The binder covers a patch of neighbouring strands and an adjoining loop on a secretion system C-terminal sorting domain-containing protein from Candidatus Coatesbacteria bacterium RBG_13_66_14. It is a minibinder of 87 residues, and its third and fourth helices face this surface. All the structures and outcomes here come from computation, and none has been measured.

Target sequence: MNFPGPRGKLALSVYPSPASGSFTVDYTLPVDGRISISLYDLSGRRVATLLDEETAAGRHELTYDASPLLPGVYLVHFDTDAGSLTRRVVVAR

Starting binder sequence: QHLIFKGKNVLAELGPETLTAFGIDFLEYLQDEKGISLKDAMLFMRVINAAVESGIKPDLDYIKRELSKIDPEKAKKIMKILEEVLQ

Backbone model:
């Protein structure tokens, strides 16, 4: 009998911080499922949806062009059926 | 990563950049360790951000009062966790 299980822990990492143009969102999904990755400002306004799609289990990355954003602190929110994680990123210049 | 501070008024002693960093650390702690939704954790961050923007140095009573204006039941839950980490 094979045990179904996650390929890795739910994980989220965002770099570089500070970012002057683009930043990378490095995320791990433990089981296949629909996910979303969104960007919020500190007032709670969603400023972007980076991803909203069915995603295979495992480690992934995407690159987001933050050059249109005003400098400041933003929150990257990774939302899945297995839970959610949030990480800060500082946008500079 | 989260920070542990001592005392009821320790947040009021922080400069604005350190207070903002604490707010974000606590938001991440609420999400990662306590399973609090981003929507609910953002209530705390909204109060901290408003205090920073206004030049207010918030003590725990201020934070509780401001959160309670928004959502008194969520305020109770968040403040219990905050008081535990500041103990």
């Amino acid at each position: 009998m094979n045990f179904p299980g996650p390929r890795g822990k739910l994980a989220l990492s965002v770099y570089p911080s500070p970012a002057s143009g683009s930043f990378t969102v490095d995320y791990t999904l433990p089981v296949d499922g629909r996910i979303s990755i969104s960007l919020y400002d500190l007032s709670g306004r969603r400023v972007a949806t980076l991803l909203d799609e069915e995603t295979a289990a495992g480690r992934h990355e995407l690159t987001y062009d933050a050059s249109p954003l005003l400098p400041g602190v933003y929150l990257v929110h990774f939302d899945t059926d297995a839970g959610s994680l949030t990480r800060r990123v500082v946008v500079a210049r | 990563q989260h920070l542990i501070f001592k005392g009821k008024n320790v947040l009021a002693e922080l400069g604005p950049e350190t207070l903002t960093a604490f707010g974000i650390d606590f938001l991440e702690y609420l999400q990662d360790e306590k399973g609090i939704s981003l929507k609910d954790a953002m209530l705390f961050m909204r109060v901290i951000n408003a205090a920073v923007e206004s030049g207010i140095k918030p003590d725990l009573d201020y934070i509780k009062r401001e959160l309670s204006k928004i959502d008194p039941e969520k305020a109770k839950k968040i403040m219990k966790i905050l008081e535990e980490v500041l103990q």

The strands present the target's Tyr40, Val73, Leu75, His77 and Ser84 through Arg88, while the loop runs from Asp41 to Gly44. Each design is made from, and compared with, the working design, meaning the best so far.

## Design 1

Would I24D+D32S+L38T be expected to raise or lower binding relative to the starting binder?

Prediction: Lower it sharply, most likely. In the starting binder, Ile24 rests against the target's Leu42 and Arg88, Asp32 touches its Leu85 and forms a salt bridge with its Arg87, and Leu38 meets its Tyr40 and His77. The variant has no reliable placement. Losing hydrophobic surface and a charge pair together could explain this, but no single edit can be blamed.

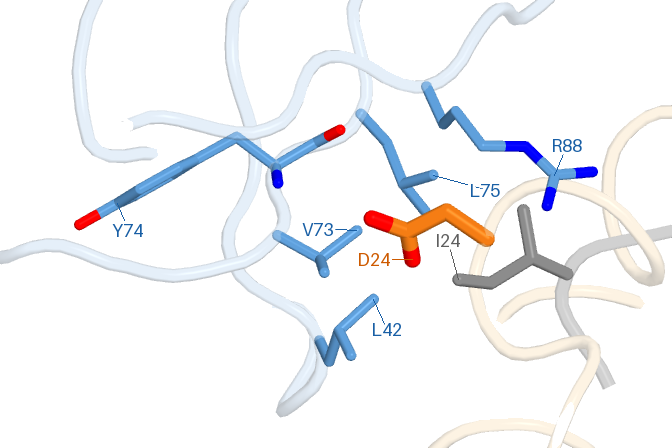
I24D laid onto the earlier pose near target Leu42, Val73, Leu75 and Arg88, with the old side chain gray, the new one orange and target residues blue. Only one of the repeated predictions is pictured each time, with dashes for its possible hydrogen bonds; the discussion ignores those that don't recur across predictions.

## Design 2

Is A21W+D25Y+E28W affinity-enhancing, affinity-reducing or affinity-neutral?

Prediction: Strongly affinity-reducing. All three positions lie on helix 3 near the target's Arg88, which Ala21 grazes and both Asp25 and Glu28 hold in salt bridges. With aromatic rings in their place, the binding position becomes uncertain. The combination may crowd the arginine while depriving it of acidic partners.

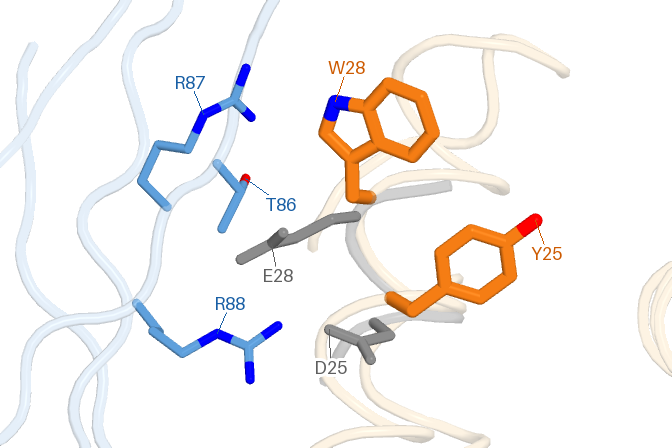
E28W and D25Y laid onto the earlier pose beside target Thr86, Arg87 and Arg88.

## Design 3

Is Q31K+L38V+N49G better, worse or the same for binding?

Prediction: Far worse. The binder's Gln31 hydrogen-bonds to the target's His77 and Thr86, and Asn49 brushes the target's Leu42. No dependable complex emerges after the edits. Lysine cannot accept hydrogen bonds, valine has less reach than leucine, and glycine tends to loosen helices, so any of them could contribute.

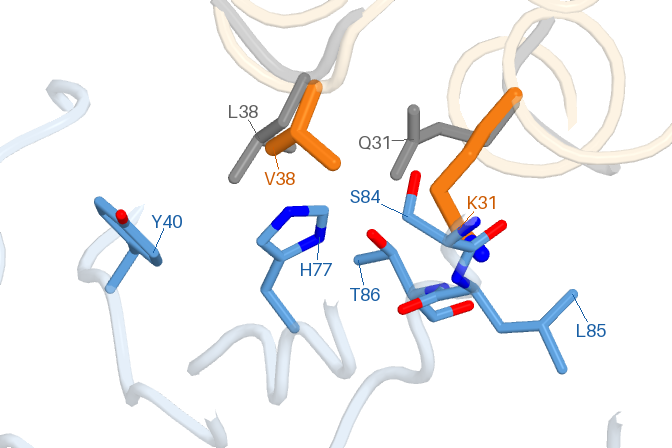
Q31K and L38V laid onto the earlier pose near target Tyr40, His77 and Ser84 to Thr86.

## Design 4

Should E28N+Q31M+I81A raise or lower binding?

Prediction: Lower it, most likely. Asparagine removes the charge that Glu28 offers the target's Arg88, and methionine gives up the hydrogen-bonding amide of Gln31. The binder's Ile81, on helix 6, has no lasting contact with the target, though it could support the fold. The variant cannot be placed with confidence, and the three effects cannot be separated.

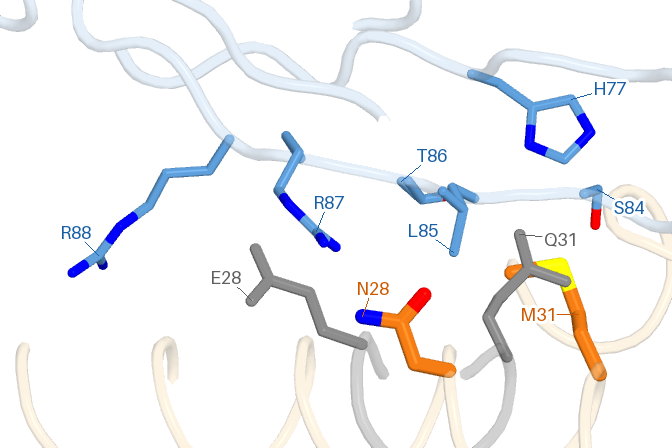
Q31M and E28N beside target His77 and Ser84 to Arg88.

## Design 5

How would you categorise the effect of E28L on affinity?

Prediction: Affinity-enhancing. Glu28 lies against the target's Thr86 and Arg87 and holds Arg88 through a salt bridge and a backbone hydrogen bond. Leu28 gives up those polar links and simply packs against Thr86 and Arg88.

Elsewhere, the binder's Gln31 trades the target's His77 for Ser84, and its Leu27 loses touch with Thr86. Its Asp32 and Asn49 gain hydrogen bonds to the backbone of target Thr86 and Leu42, respectively. Leucine may seat the helix better, as threonine and the stem of arginine both offer nonpolar surface. E28L is carried forward.

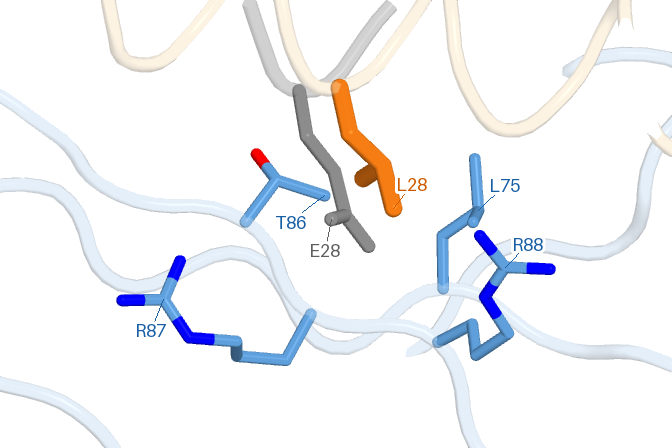
E28L with target Leu75, Thr86, Arg87 and Arg88.

## Design 6

Does L3F make a better, worse or equivalent binder?

Prediction: Much worse. Leu3, on the binder's first helix, makes no persistent contact with the target, yet the phenylalanine variant has no trustworthy pose. The contacts do not explain this; the larger ring might disturb the binder's own packing.

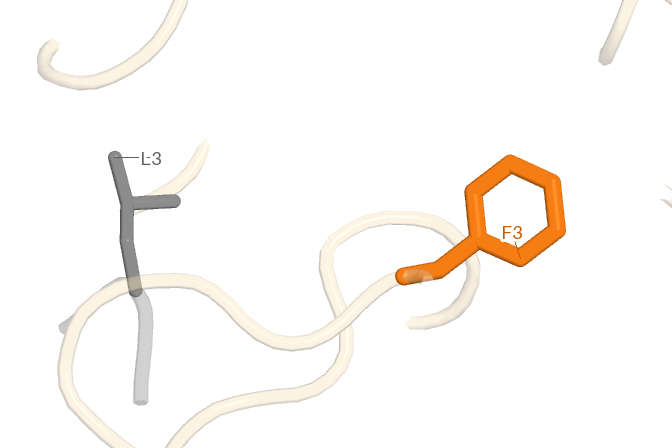
L3F laid onto the earlier pose, with no target residue close enough to be drawn.

## Design 7

Relative to the working design, would I24R raise or lower binding?

Prediction: Lower it greatly, most likely. The binder's Ile24 now nestles among the target's Leu42, Val73 and Arg88. With arginine there, no convincing arrangement is found. A long, positive side chain probably suits neither the hydrophobic neighbours nor the like charge of Arg88.

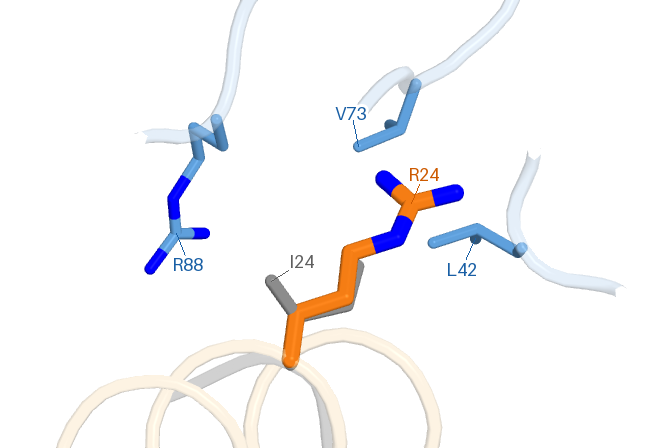
I24R laid onto the earlier pose near target Leu42, Val73 and Arg88.

## Design 8

Does L28Y enhance affinity, reduce it or leave it alone?

Prediction: Affinity-reducing. The binder's Tyr28 still leans on the target's Arg88 and hydrogen-bonds to its backbone, but leucine's contact with Thr86 is gone. Helix 4 gains packing on target Leu42, Ser43 and Leu75, while helix 3 loses contacts with Leu75, Ser84 and Leu85. The ring seems to shift the binder at the expense of helix 3.

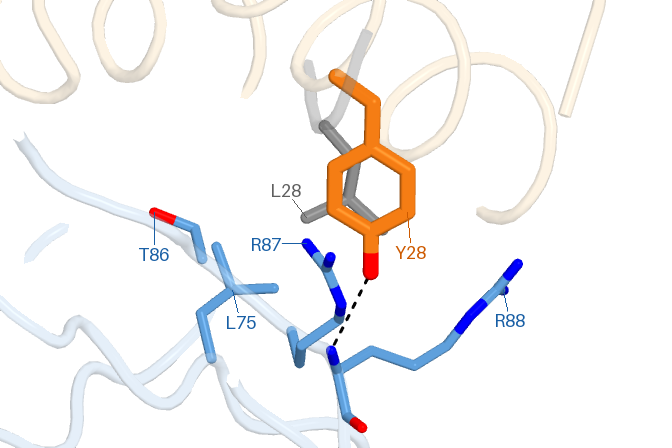
L28Y with target Leu75, Thr86, Arg87 and Arg88.

## Design 9

Is Q31R better, worse or the same as the working design for binding?

Prediction: Far worse. The binder's Gln31 hydrogen-bonds to the target's Ser84 and Thr86, whereas the arginine variant settles into no clear pose. Arginine is longer and can only donate hydrogen bonds, which may be a poor match for these small hydroxyl-bearing residues.

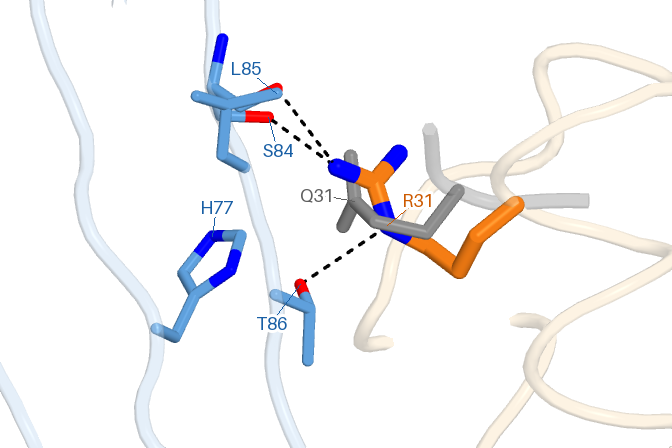
Q31R beside target His77, Ser84, Leu85 and Thr86.

## Design 10

Would you expect A21N+Q31E+D32E to raise or lower binding?

Prediction: Raise it, most likely. The binder's Glu31 hydrogen-bonds to both the side chain and the backbone of target Thr86, giving up Ser84. Glu32 keeps the salt bridge to target Arg87 but lacks aspartate's contacts with Leu85 and the Thr86 backbone. Asn21 just reaches target Arg88, and the binder's Asn49 swaps its hydrogen bond to Leu42 for packing, while Met42 loses contact with that leucine.

Extra negative charge may suit this arginine-bearing strand, although no edit can be credited alone. All three are carried forward.

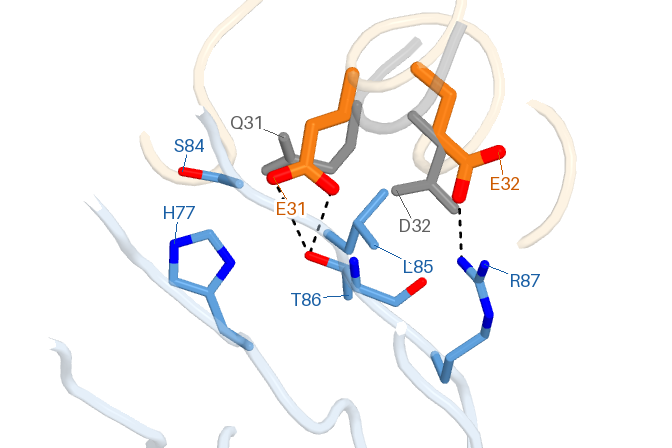
Q31E and D32E with target His77 and Ser84 to Arg87.

## Design 11

Is N21A+E32K+M42L affinity-enhancing, affinity-reducing or affinity-neutral?

Prediction: Affinity-reducing. The binder's Ala21 no longer brushes target Arg88, and Lys32 loses the salt bridge to Arg87 without finding another partner. On helix 4, leucine keeps methionine's contact with target Gly44 but exchanges Leu75 for Tyr40. Charge reversal beside Arg87 is a plausible cause, though it is not isolated here.

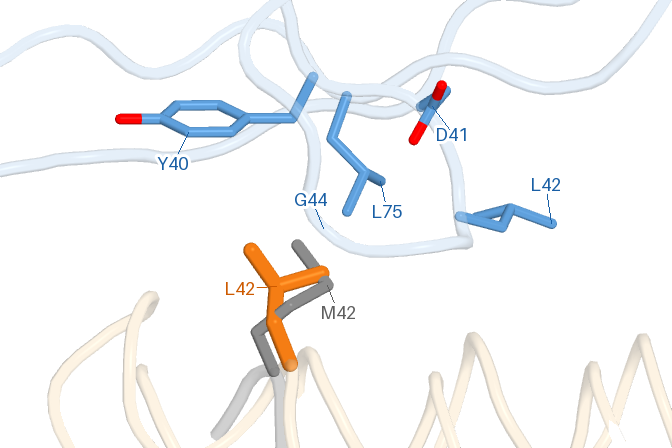
M42L with target Tyr40, Asp41, Leu42, Gly44 and Leu75.

## Design 12

Is the E31H variant better, worse or the same at binding the target?

Prediction: Much worse. The binder's His31 retains a hydrogen bond to target Thr86 but loses the one to its backbone, which the binder's Glu32 picks up. Its Met42 also regains contact with target Leu42. These modest changes hardly explain so large a drop, but a rigid ring may fit here less well than flexible glutamate or glutamine.

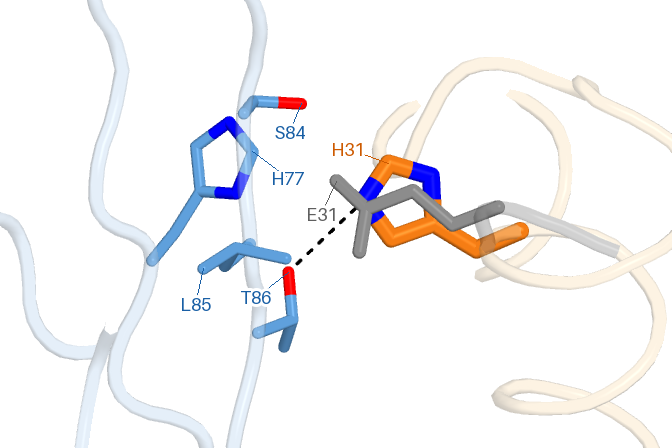
E31H beside target His77, Ser84, Leu85 and Thr86.

## Design 13

Is L38F likely to raise or lower binding?

Prediction: Raise it, most likely. Leu38, on the binder's helix 4, touches the target's Tyr40 and His77. Phe38 keeps these contacts and extends to Leu75 and Thr86, while the binder's Glu31 gains a hydrogen bond to target Ser84. The broad ring appears to cover a partly aromatic patch that leucine leaves incompletely filled. L38F is carried forward.

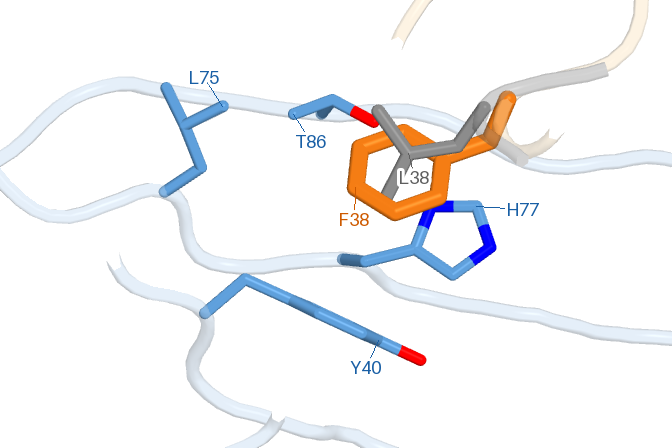
L38F with target Tyr40, Leu75, His77 and Thr86.

## Design 14

In which affinity category does I24L+D25L+E31M belong?

Prediction: Strongly affinity-reducing. The edits reshape the side chain facing target Leu42 and Val73, remove the acid paired with Arg88, and replace the hydrogen-bond partner of Ser84 and Thr86. Where the variant would sit is unclear. Added hydrophobicity may be a poor exchange for these polar links, but the edits share the result.

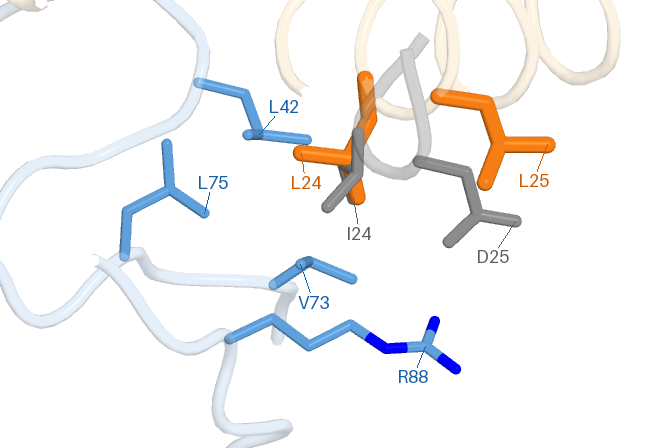
I24L and D25L near target Leu42, Val73, Leu75 and Arg88.

## Design 15

Compared with the working design, is I24F better, worse or the same for binding?

Prediction: Far worse. The binder's Phe24 stays against target Arg88 but leaves Leu42 and Val73 for Leu75 and Arg87. The binder's Met42 picks up a contact with target Leu42, evidently without making up the loss. Together with I24R, this suggests that the site needs isoleucine's compact shape as well as its hydrophobicity.

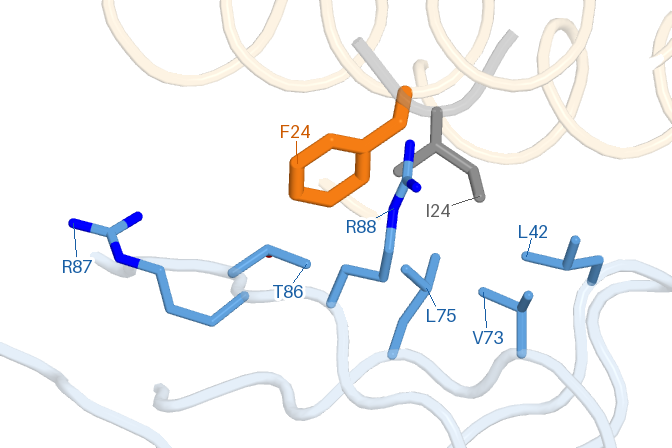
I24F with target Leu42, Val73, Leu75 and Thr86 to Arg88.

## Design 16

Would T20L+F38Y+M42H be expected to raise or lower binding?

Prediction: Lower it, most likely. The binder's Leu20 only skims target Leu42, as threonine does, and Tyr38 touches the same residues as phenylalanine. His42 keeps target Gly44, adds Leu42 and hydrogen-bonds to the Asp41 backbone, but loses methionine's contact with Leu75. That loss, or the cost of burying tyrosine's hydroxyl, could be responsible.

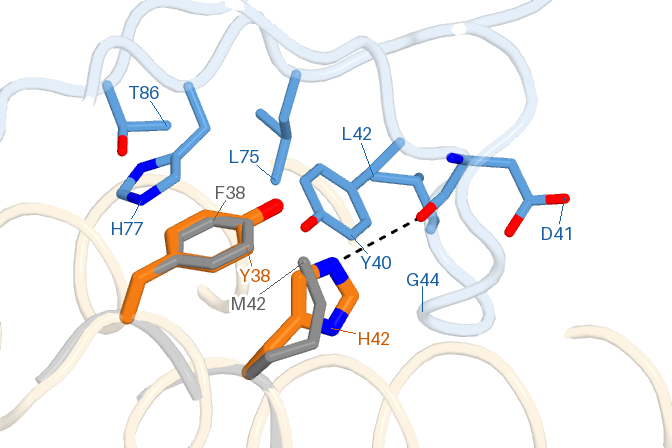
F38Y and M42H with target Tyr40 to Leu42, Gly44, Leu75, His77 and Thr86.

## Design 17

Is E32Q affinity-enhancing, affinity-reducing or affinity-neutral?

Prediction: Roughly affinity-neutral. In the working design, Glu32 lies against target Leu85 and pairs with Arg87, whereas Gln32 only glances off Thr86 and Arg87. The salt bridge seems to add little, perhaps because water competes for the charges. The working design keeps glutamate.

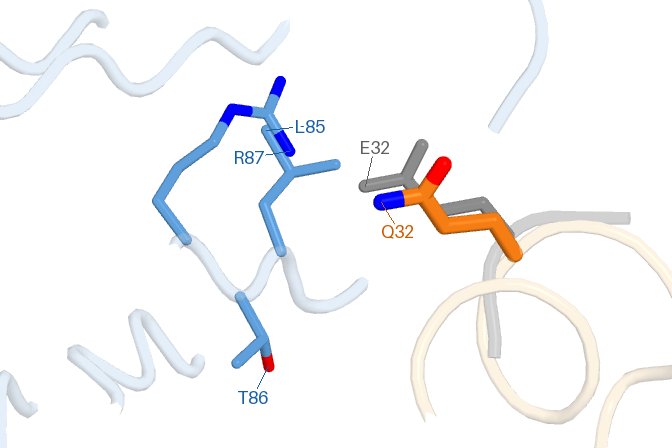
E32Q beside target Leu85, Thr86 and Arg87.

## Design 18

Is R46K better, worse or the same for binding?

Prediction: About the same. Arg46, on the binder's helix 4, rests on the target's loop at Ser43 and Gly44, and lysine keeps only the Ser43 contact. Either long, basic side chain seems adequate. The working design keeps arginine.

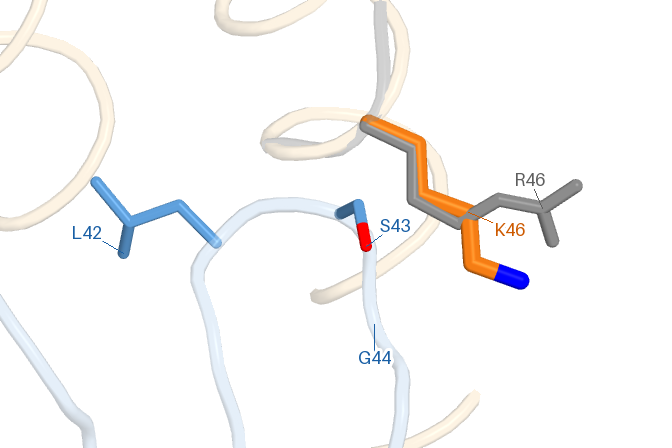
R46K near target Leu42, Ser43 and Gly44.

## The overall result

Design 13 is the best overall, carrying A21N+E28L+Q31E+D32E+L38F. It is predicted to bind far better than the starting binder, with a confidently modelled interface.

Final binder sequence: QHLIFKGKNVLAELGPETLTNFGIDFLLYLEEEKGISFKDAMLFMRVINAAVESGIKPDLDYIKRELSKIDPEKAKKIMKILEEVLQ

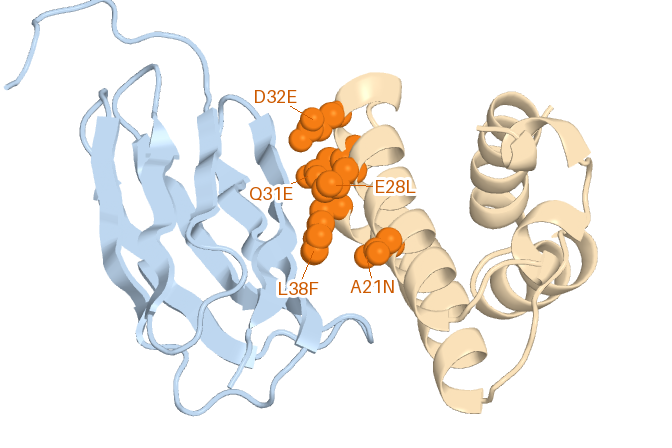
The whole final complex, with the target pale blue, the binder pale orange and side chains that differ from the start shown as orange spheres.

## What this target wants

The predictions favor well-fitted hydrophobic side chains at three binder positions. Isoleucine at 24 fits among target Leu42, Val73 and Arg88. Leucine at 28, over target Thr86, does better than glutamate or tyrosine. Phenylalanine at 38 spans target Tyr40, Leu75, His77 and Thr86.

At binder position 31, they favor a flexible hydrogen-bond acceptor, glutamate or glutamine, facing target Ser84 and Thr86. The binder's Asp25 pairs with target Arg88, and its Met42, Met45 and Asn49 cover the loop, with Met42 also reaching Leu75; none of these is tested alone. There is more freedom at binder position 32, where glutamine serves about as well as glutamate, and at 46, where lysine matches arginine.

The predictions argue against arginine or phenylalanine at binder position 24, tyrosine at 28, and arginine or histidine at 31. They also disfavor phenylalanine at position 3, even though it lies away from the interface.